The target is acetyl-CoA carboxylase from Lactobacillaceae.

Target sequence: MNKDVKIIVSRIKLLFKRMNKTRYWLSVINDPIDQQFNFFFFSEHQGKRTRSVPLHSIKTYQLSYLEECISELKIESALSIEYLGFYQQRWPGSQYLIQKKRDKYE

Starting minibinder sequence: DEDIDGYKAVGYLELKKEDGKTVVLGFYSVTTPDGKVYNFYVYLDVKKPENIKLLVADQDDDSDGFKYYKDVDDEEVKKAVKAVKKKVNKFLAQ

Every structure and every change in binding described here is a computed prediction, not a measurement.

The first candidate changes F to W at position 66, in a loop of the binder. The starting design has no reliable placement on the target, so F66 has no contacts to describe. Predicted binding stays about the same, and the starting design remains the incumbent, the best so far, on which the next candidate is built. W66 only grazes target R49, so the larger ring appears to add little.

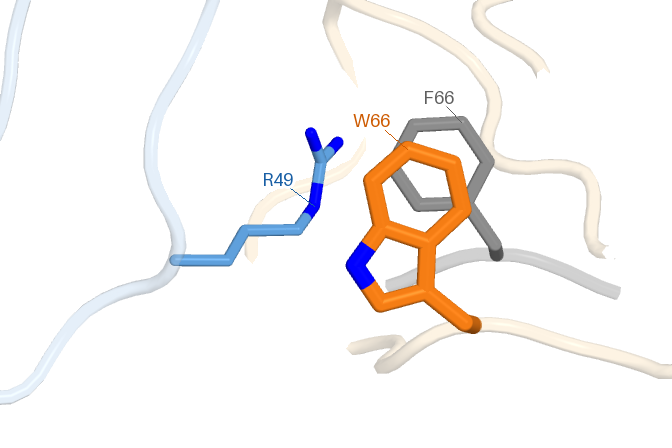
F to W at binder position 66 beside target R49, with the old side chain gray, the new one orange and target residues blue. Only one of the repeated predictions is pictured each time, with dashes for its possible hydrogen bonds; a bond that most other predictions lack is treated as absent in the text.

Next comes A to T at position 9, in the binder's first strand, where the alanine's contacts are equally uncertain. Predicted binding is weaker, and A9 stays. The threonine variant also fails to settle on the target, so no contact explains the decline.

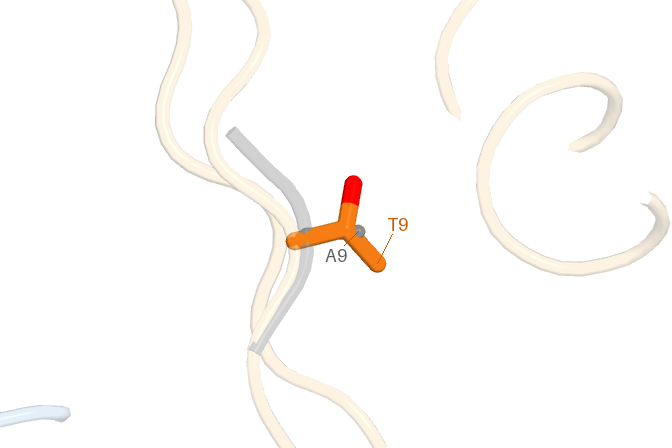
A to T at binder position 9, with no target residue near enough to draw.

In the same strand, a candidate changes E to R at position 14, reversing the charge of a residue with no dependable contacts. By the model it is less likely to bind, and it is dropped. Its placement is again unresolved, which leaves the cause open.

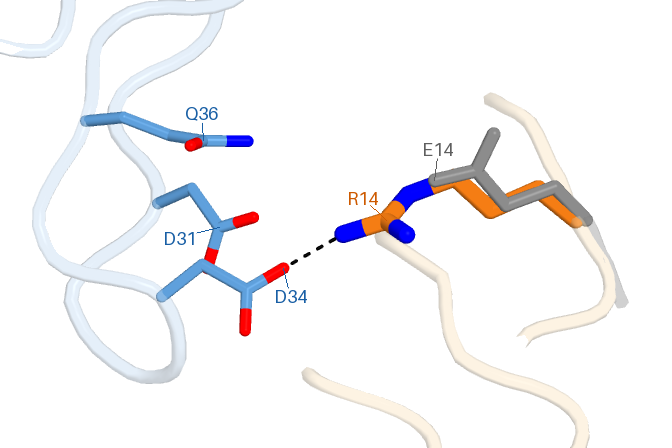
E to R at binder position 14, with the old binder laid onto the new pose near target D31, D34 and Q36.

The third strand takes Y to H at position 41, where no partner can be assigned to the tyrosine. The modelled interface improves greatly, and this candidate becomes the incumbent. The binder now has a defined placement, yet H41 makes no consistent contact with the target. A smaller ring may be easier to accommodate, but the contacts do not explain the gain.

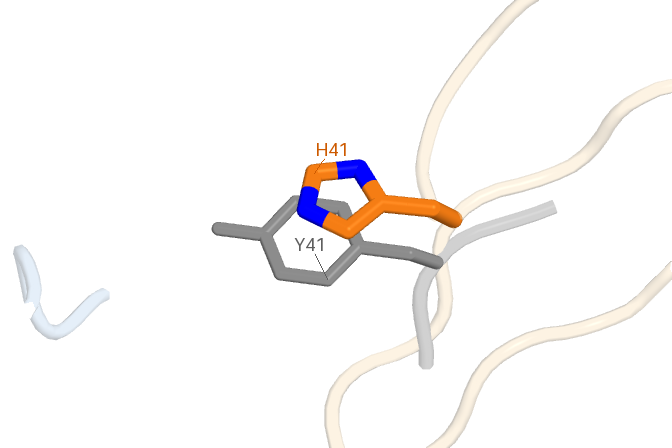
Y to H at binder position 41, with no target residue close enough to show.

With H41 in place, the next substitution is Y to R at position 12. This first-strand tyrosine rests against target I29 and G85 and hydrogen-bonds to target D103. The modelled interaction gets weaker, so Y12 is retained. R12 still meets I29 and forms a salt bridge with D103, but loses G85. The charge pair probably cannot replace the fit of a flat aromatic ring.

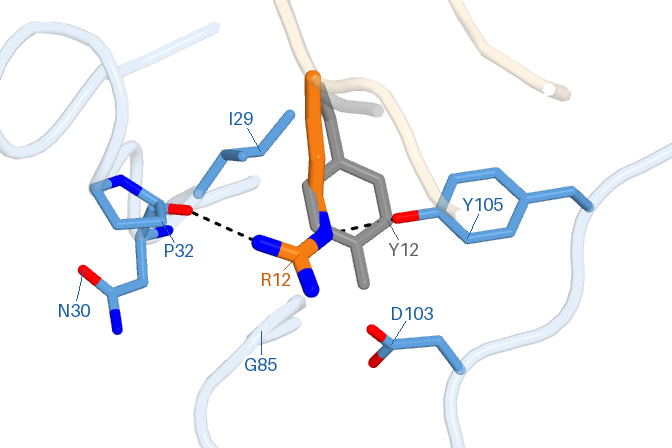
Y to R at binder position 12, among target residues including I29, G85 and D103.

Another candidate changes S to D at position 29, in the second strand, where the serine lies against target F40 and P54. Predicted binding is much stronger, and D29 is carried forward. The aspartate keeps both neighbours and adds a hydrogen bond to target S52. Elsewhere, binder F27 reaches target F42 and binder N39 hydrogen-bonds to target R49, although binder D62 loses its salt bridge with target R51. A short acidic side chain may help seat the surrounding strands.

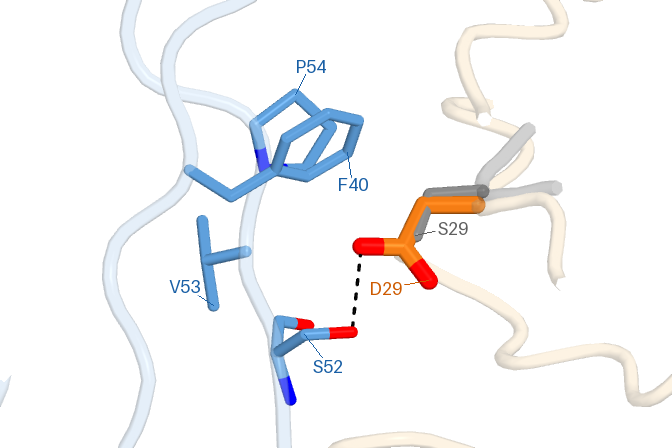
S to D at binder position 29, with target F40, S52, V53 and P54.

F to W at position 66 is tried on this incumbent, in which the phenylalanine leans on target R49. The modelled interface is essentially unchanged, and the candidate is not kept. W66 leans on the same arginine, suggesting that either ring serves.

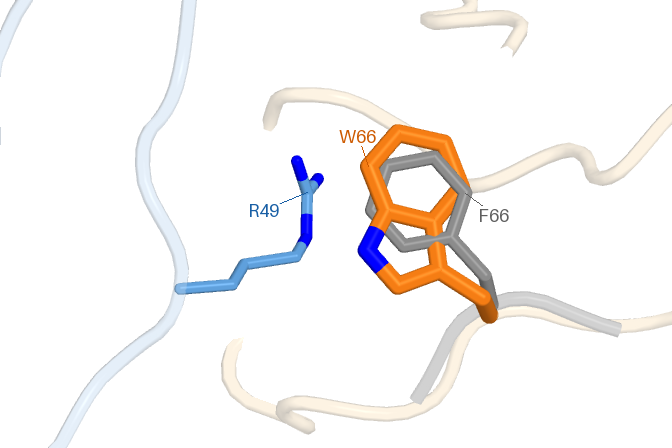
F to W at binder position 66, next to target R49.

One candidate combines V to I at position 37, D to P at position 58 and F to W at position 66. Binder V37, in the third strand, touches target P54; D58, in the fourth, has a backbone hydrogen bond to target R49, which F66 also contacts. The modelled interaction gets stronger, and all three substitutions enter the incumbent.

I37 reaches target V53 as well as P54, while P58 and W66 preserve the contacts with R49. Binder H41 now touches and hydrogen-bonds to target Y105, and binder D62 gains a backbone hydrogen bond to target K48. Fuller hydrophobic contact and a stiffer backbone may both help, but no single substitution can be credited.

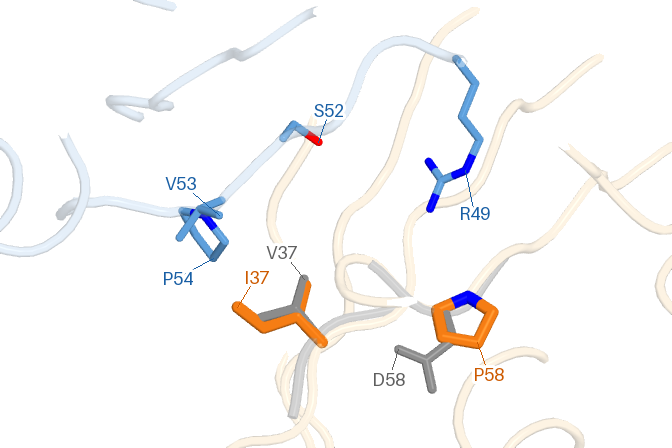
V to I at binder position 37 and D to P at 58, with target R49, S52, V53 and P54.

The following candidate has E to R at position 18, G to M at position 26 and H to M at position 41. In the binder's strands, E18 has no regular partner, G26 brushes target Y105, and H41 hydrogen-bonds to that tyrosine. The modelled interface deteriorates sharply, and the incumbent stands.

The binder sits differently: R18 contacts target P54 and the like-charged target R11, M26 has no lasting contact, and M41 lies against target P32. Charge repulsion, added bulk or the lost bond to Y105 could each contribute.

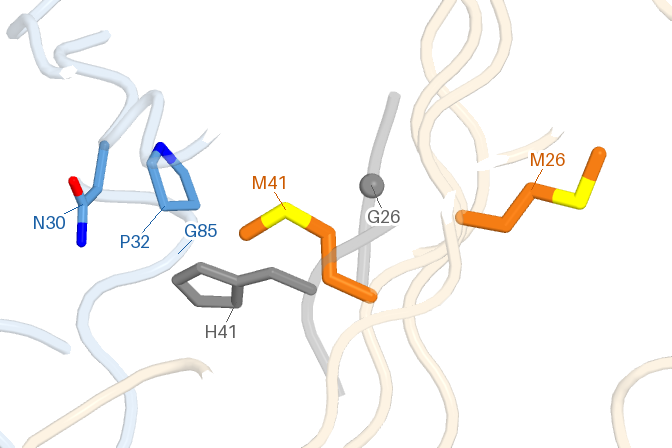
H to M at binder position 41 and G to M at 26, with the old binder laid onto the new pose near target N30, P32 and G85.

L to E at position 25 alters a second-strand residue that touches target E106. Predicted binding hardly moves, so L25 stays. E25 contacts target Y105 instead, and binder D62 loses its backbone bond to target K48. The leucine's contact appears dispensable.

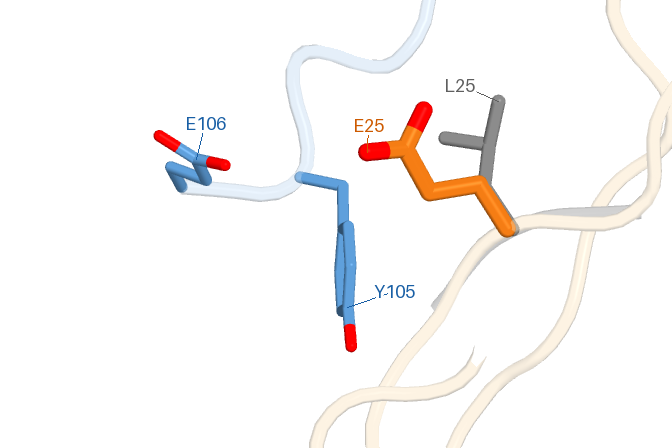
L to E at binder position 25, with target Y105 and E106.

In the binder's helix, F to L at position 91 replaces a ring that sits against target I33. By the model, the candidate is about as likely to bind, and F91 remains. L91 still meets I33, now joined by binder L13, while binder H41 loses its hold on target Y105. Leucine seems an adequate hydrophobic partner here.

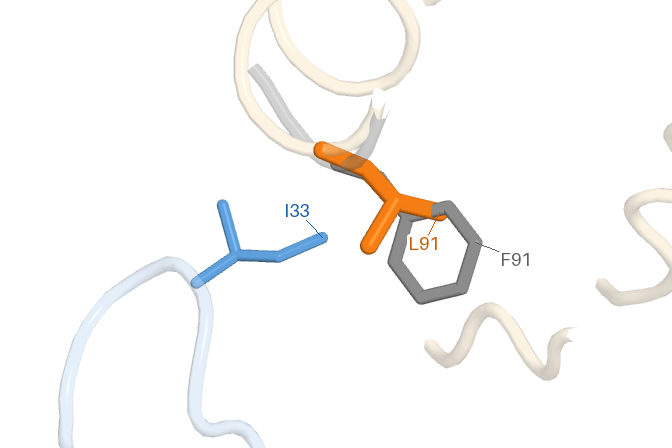
F to L at binder position 91, beside target I33.

D to E at position 29 lengthens the side chain that contacts target F40, S52 and P54 and hydrogen-bonds to S52. Predicted binding is far weaker, and the aspartate is kept. E29 makes the same contacts, but binder F27 loses target F42, and binder N39 loses its hydrogen bonds to S52. Since the charge is unchanged, the extra methylene probably pushes neighbouring residues out of place.

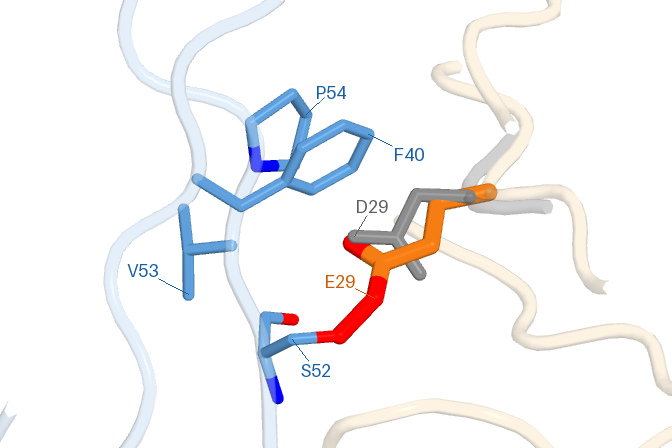
D to E at binder position 29, with target F40, S52, V53 and P54.

Y to S at position 12 comes together with Q to R at position 59 and S to N at position 63. Binder Y12 now covers target I29, L84, G85 and D103, hydrogen-bonding to the last. In the binder's loop, Q59 and S63 have backbone hydrogen bonds to target R51, and Q59 touches target V53. The modelled interaction gets much weaker, and none is retained.

S12 keeps only I29, R59 keeps only V53, and N63 has no stable partner. Losing the ring and loosening the loop are both plausible causes, which this candidate cannot separate.

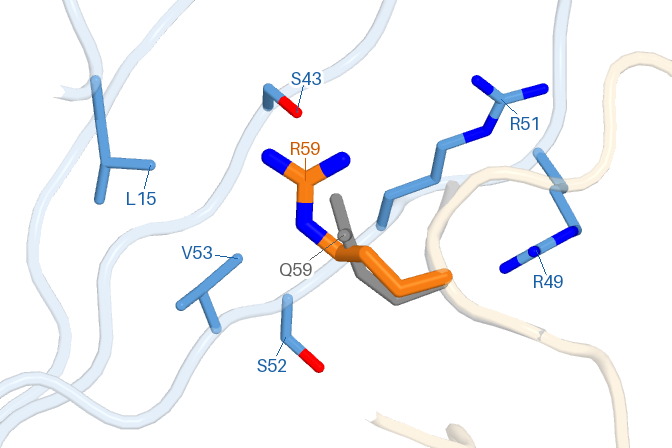
Q to R at binder position 59, among target residues including R49, R51, S52 and V53.

The next substitution is L to S at position 25, shortening the side chain that meets target E106. The modelled interaction holds level, leaving the incumbent in place. S25 makes no persistent contact, and binder F27 and H41 both lose target Y105. As with glutamate, the result suggests that little depends on this leucine.

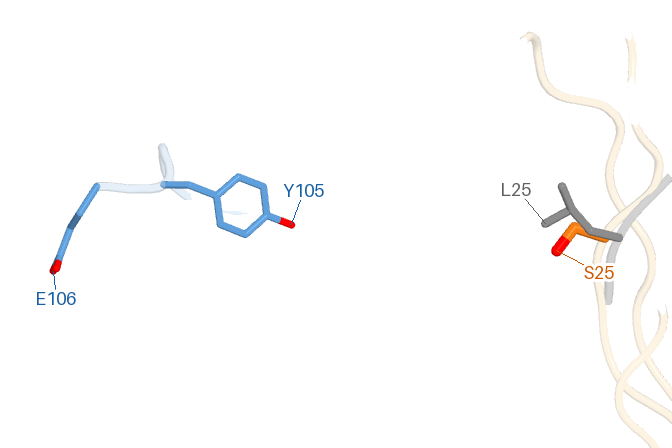
L to S at binder position 25, with target Y105 and E106.

D to S at position 29 restores the starting residue where aspartate touches target F40 and P54 and bonds to target S52. The model makes this candidate much less likely to bind, so D29 stays. Here serine also hydrogen-bonds to S52, so that bond alone cannot explain aspartate's advantage. Binder N39 and D62 lose their bonds to target R49 and K48, respectively, and binder H41 no longer rests on target Y105. The carboxylate's charge and shape probably support the wider interface.

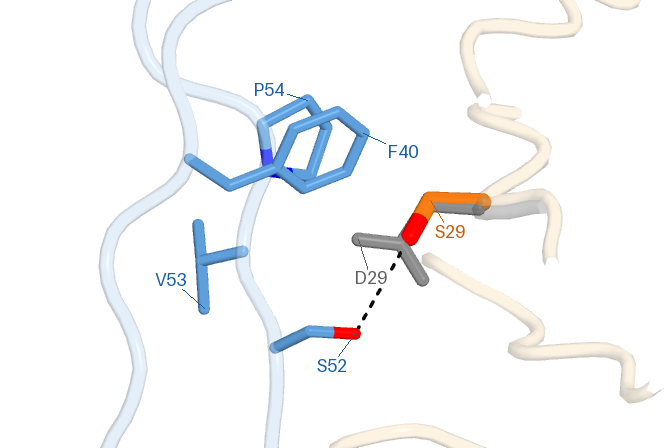
D to S at binder position 29, with target F40, S52, V53 and P54.

A further candidate joins E to K at position 18, P to S at position 58 and Q to L at position 59. Binder E18 has no settled contact, P58 and Q59 make backbone hydrogen bonds to target R49 and R51, respectively, and Q59 touches target V53. Predicted binding is little changed, and the incumbent stays.

Both backbone bonds survive, and L59 lies along R51 and V53. Target Y105 trades contact with binder H41 for binder Y12. Positions 58 and 59 may tolerate these substitutions because their bonds use the main chain.

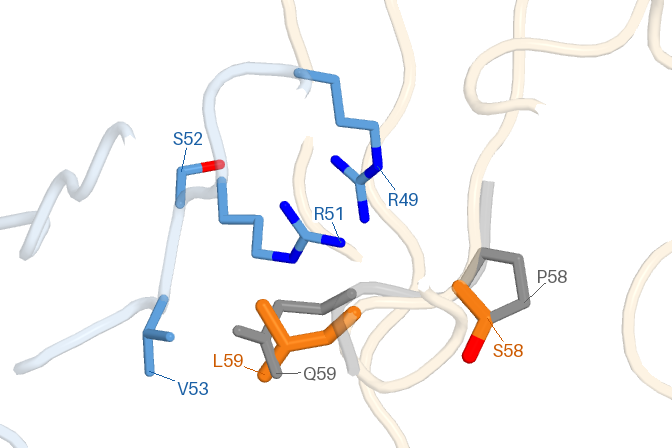
Q to L at binder position 59 and P to S at 58, with target R49, R51, S52 and V53.

E to W at position 14 is combined with F to P at position 27 and D to W at position 61. Binder E14 sits against the like-charged target D103, and F27 nestles among target I29, F40, F42 and Y105. Binder D61, in the loop, forms salt bridges with target R49 and R51. The modelled interface deteriorates greatly, and the set is discarded.

W14 touches Y105, P27 has no firm contact, and W61 merely skims R51. Proline removes a well-surrounded ring and may distort the strand, though the lost salt bridges could matter as much.

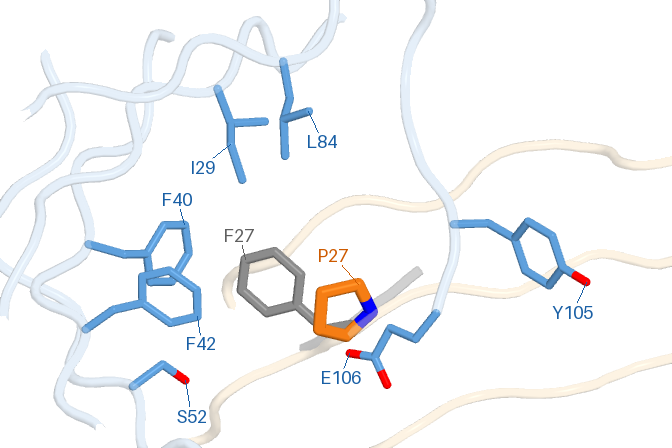
F to P at binder position 27, with target residues including I29, F40, F42 and Y105.

Another combination is D to L at position 29, Q to E at position 59 and D to Y at position 64. Binder D29 bonds to target S52, Q59 engages target R51 and V53, and the loop residue D64 lies against target K48 and R49. Predicted binding is much weaker, and the incumbent is unchanged.

L29 adds contact with V53 but cannot hydrogen-bond through its side chain. E59 switches to S52, and Y64 scarcely reaches R49. Binder F27 loses target F42, and binder N39 loses its bond to R49. This resembles the other replacements of D29, although the blame may be shared.

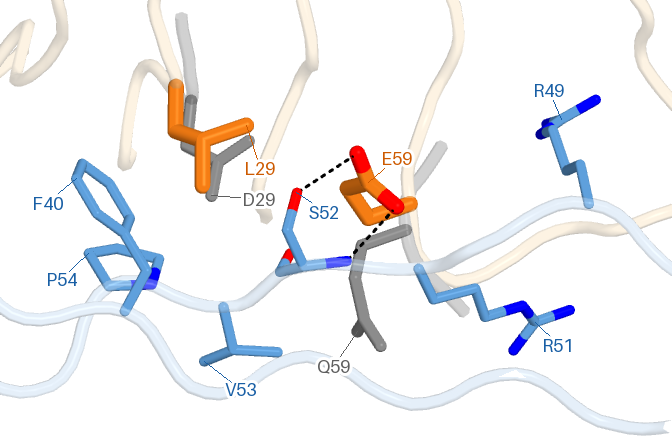
D to L at binder position 29 and Q to E at 59, with target F40, R49, R51, S52, V53 and P54.

E to D at position 18 accompanies D to P at position 60 and F to I at position 91. Binder E18 lacks a consistent partner, D60 in the loop grazes target R51, and F91 contacts target I33. By the model, this candidate is far less likely to bind, and it is set aside.

I91 keeps I33, while neither D18 nor P60 holds a contact. Hydrogen bonds disappear from binder Y12, H41 and Q59 to target D103, Y105 and R51, respectively. Proline may bend the loop unfavorably, but its effect is not isolated.

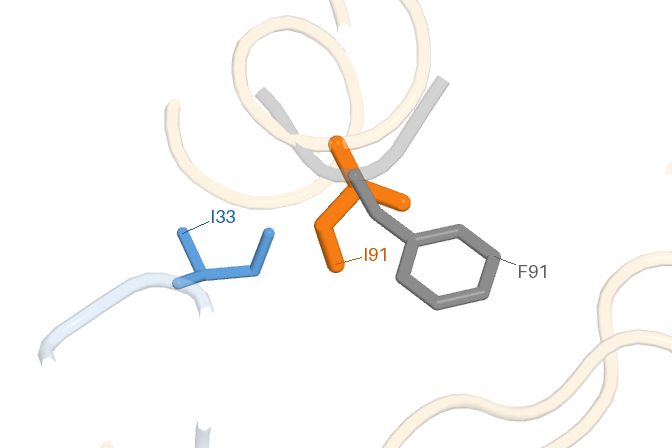
F to I at binder position 91, beside target I33.

The best design of the series carries S to D at position 29, V to I at 37, Y to H at 41, D to P at 58 and F to W at 66. Its predicted binding is far stronger than the starting design's, and its interface is modelled with confidence.

Final sequence: DEDIDGYKAVGYLELKKEDGKTVVLGFYDVTTPDGKIYNFHVYLDVKKPENIKLLVAPQDDDSDGWKYYKDVDDEEVKKAVKAVKKKVNKFLAQ

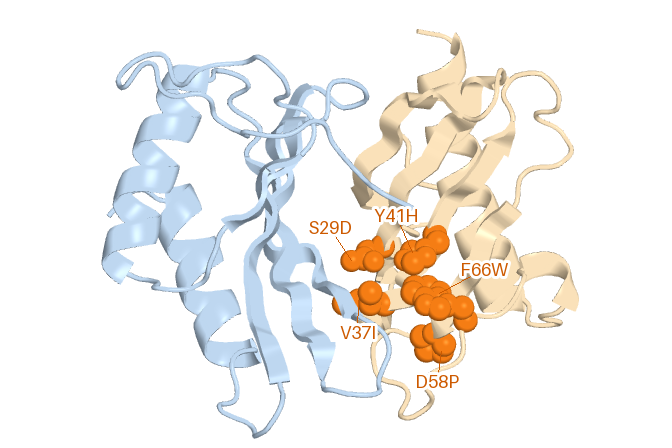
The final complex, with the target pale blue, the binder pale orange and side chains that differ from the start as orange spheres.

The predictions most clearly favor aspartate at binder position 29, facing target F40, S52 and P54, and histidine over tyrosine at 41. They also favor tyrosine at binder position 12, against target I29 and D103. Combined substitutions suggest an aromatic ring at 27 for target F40 and F42, and a hydrophobic side chain at 37 for target V53 and P54.

Along target K48 to S52, the preferred model uses hydrogen bonds from binder N39, backbone bonds from the binder's 58 to 63 segment, and salt bridges from the acidic D61. In the binder's helix, phenylalanine or leucine at 91 suits target I33, while K87 and K90, never varied, pair with target D34. Binder position 25 is tolerant, and 66 accepts either ring tried. The predictions argue against glutamate or serine at 29 and arginine at 12 and, less certainly, against leucine at 29, proline at 27 or 60, and substitutions that strip the loop of its bonds to target R49 and R51.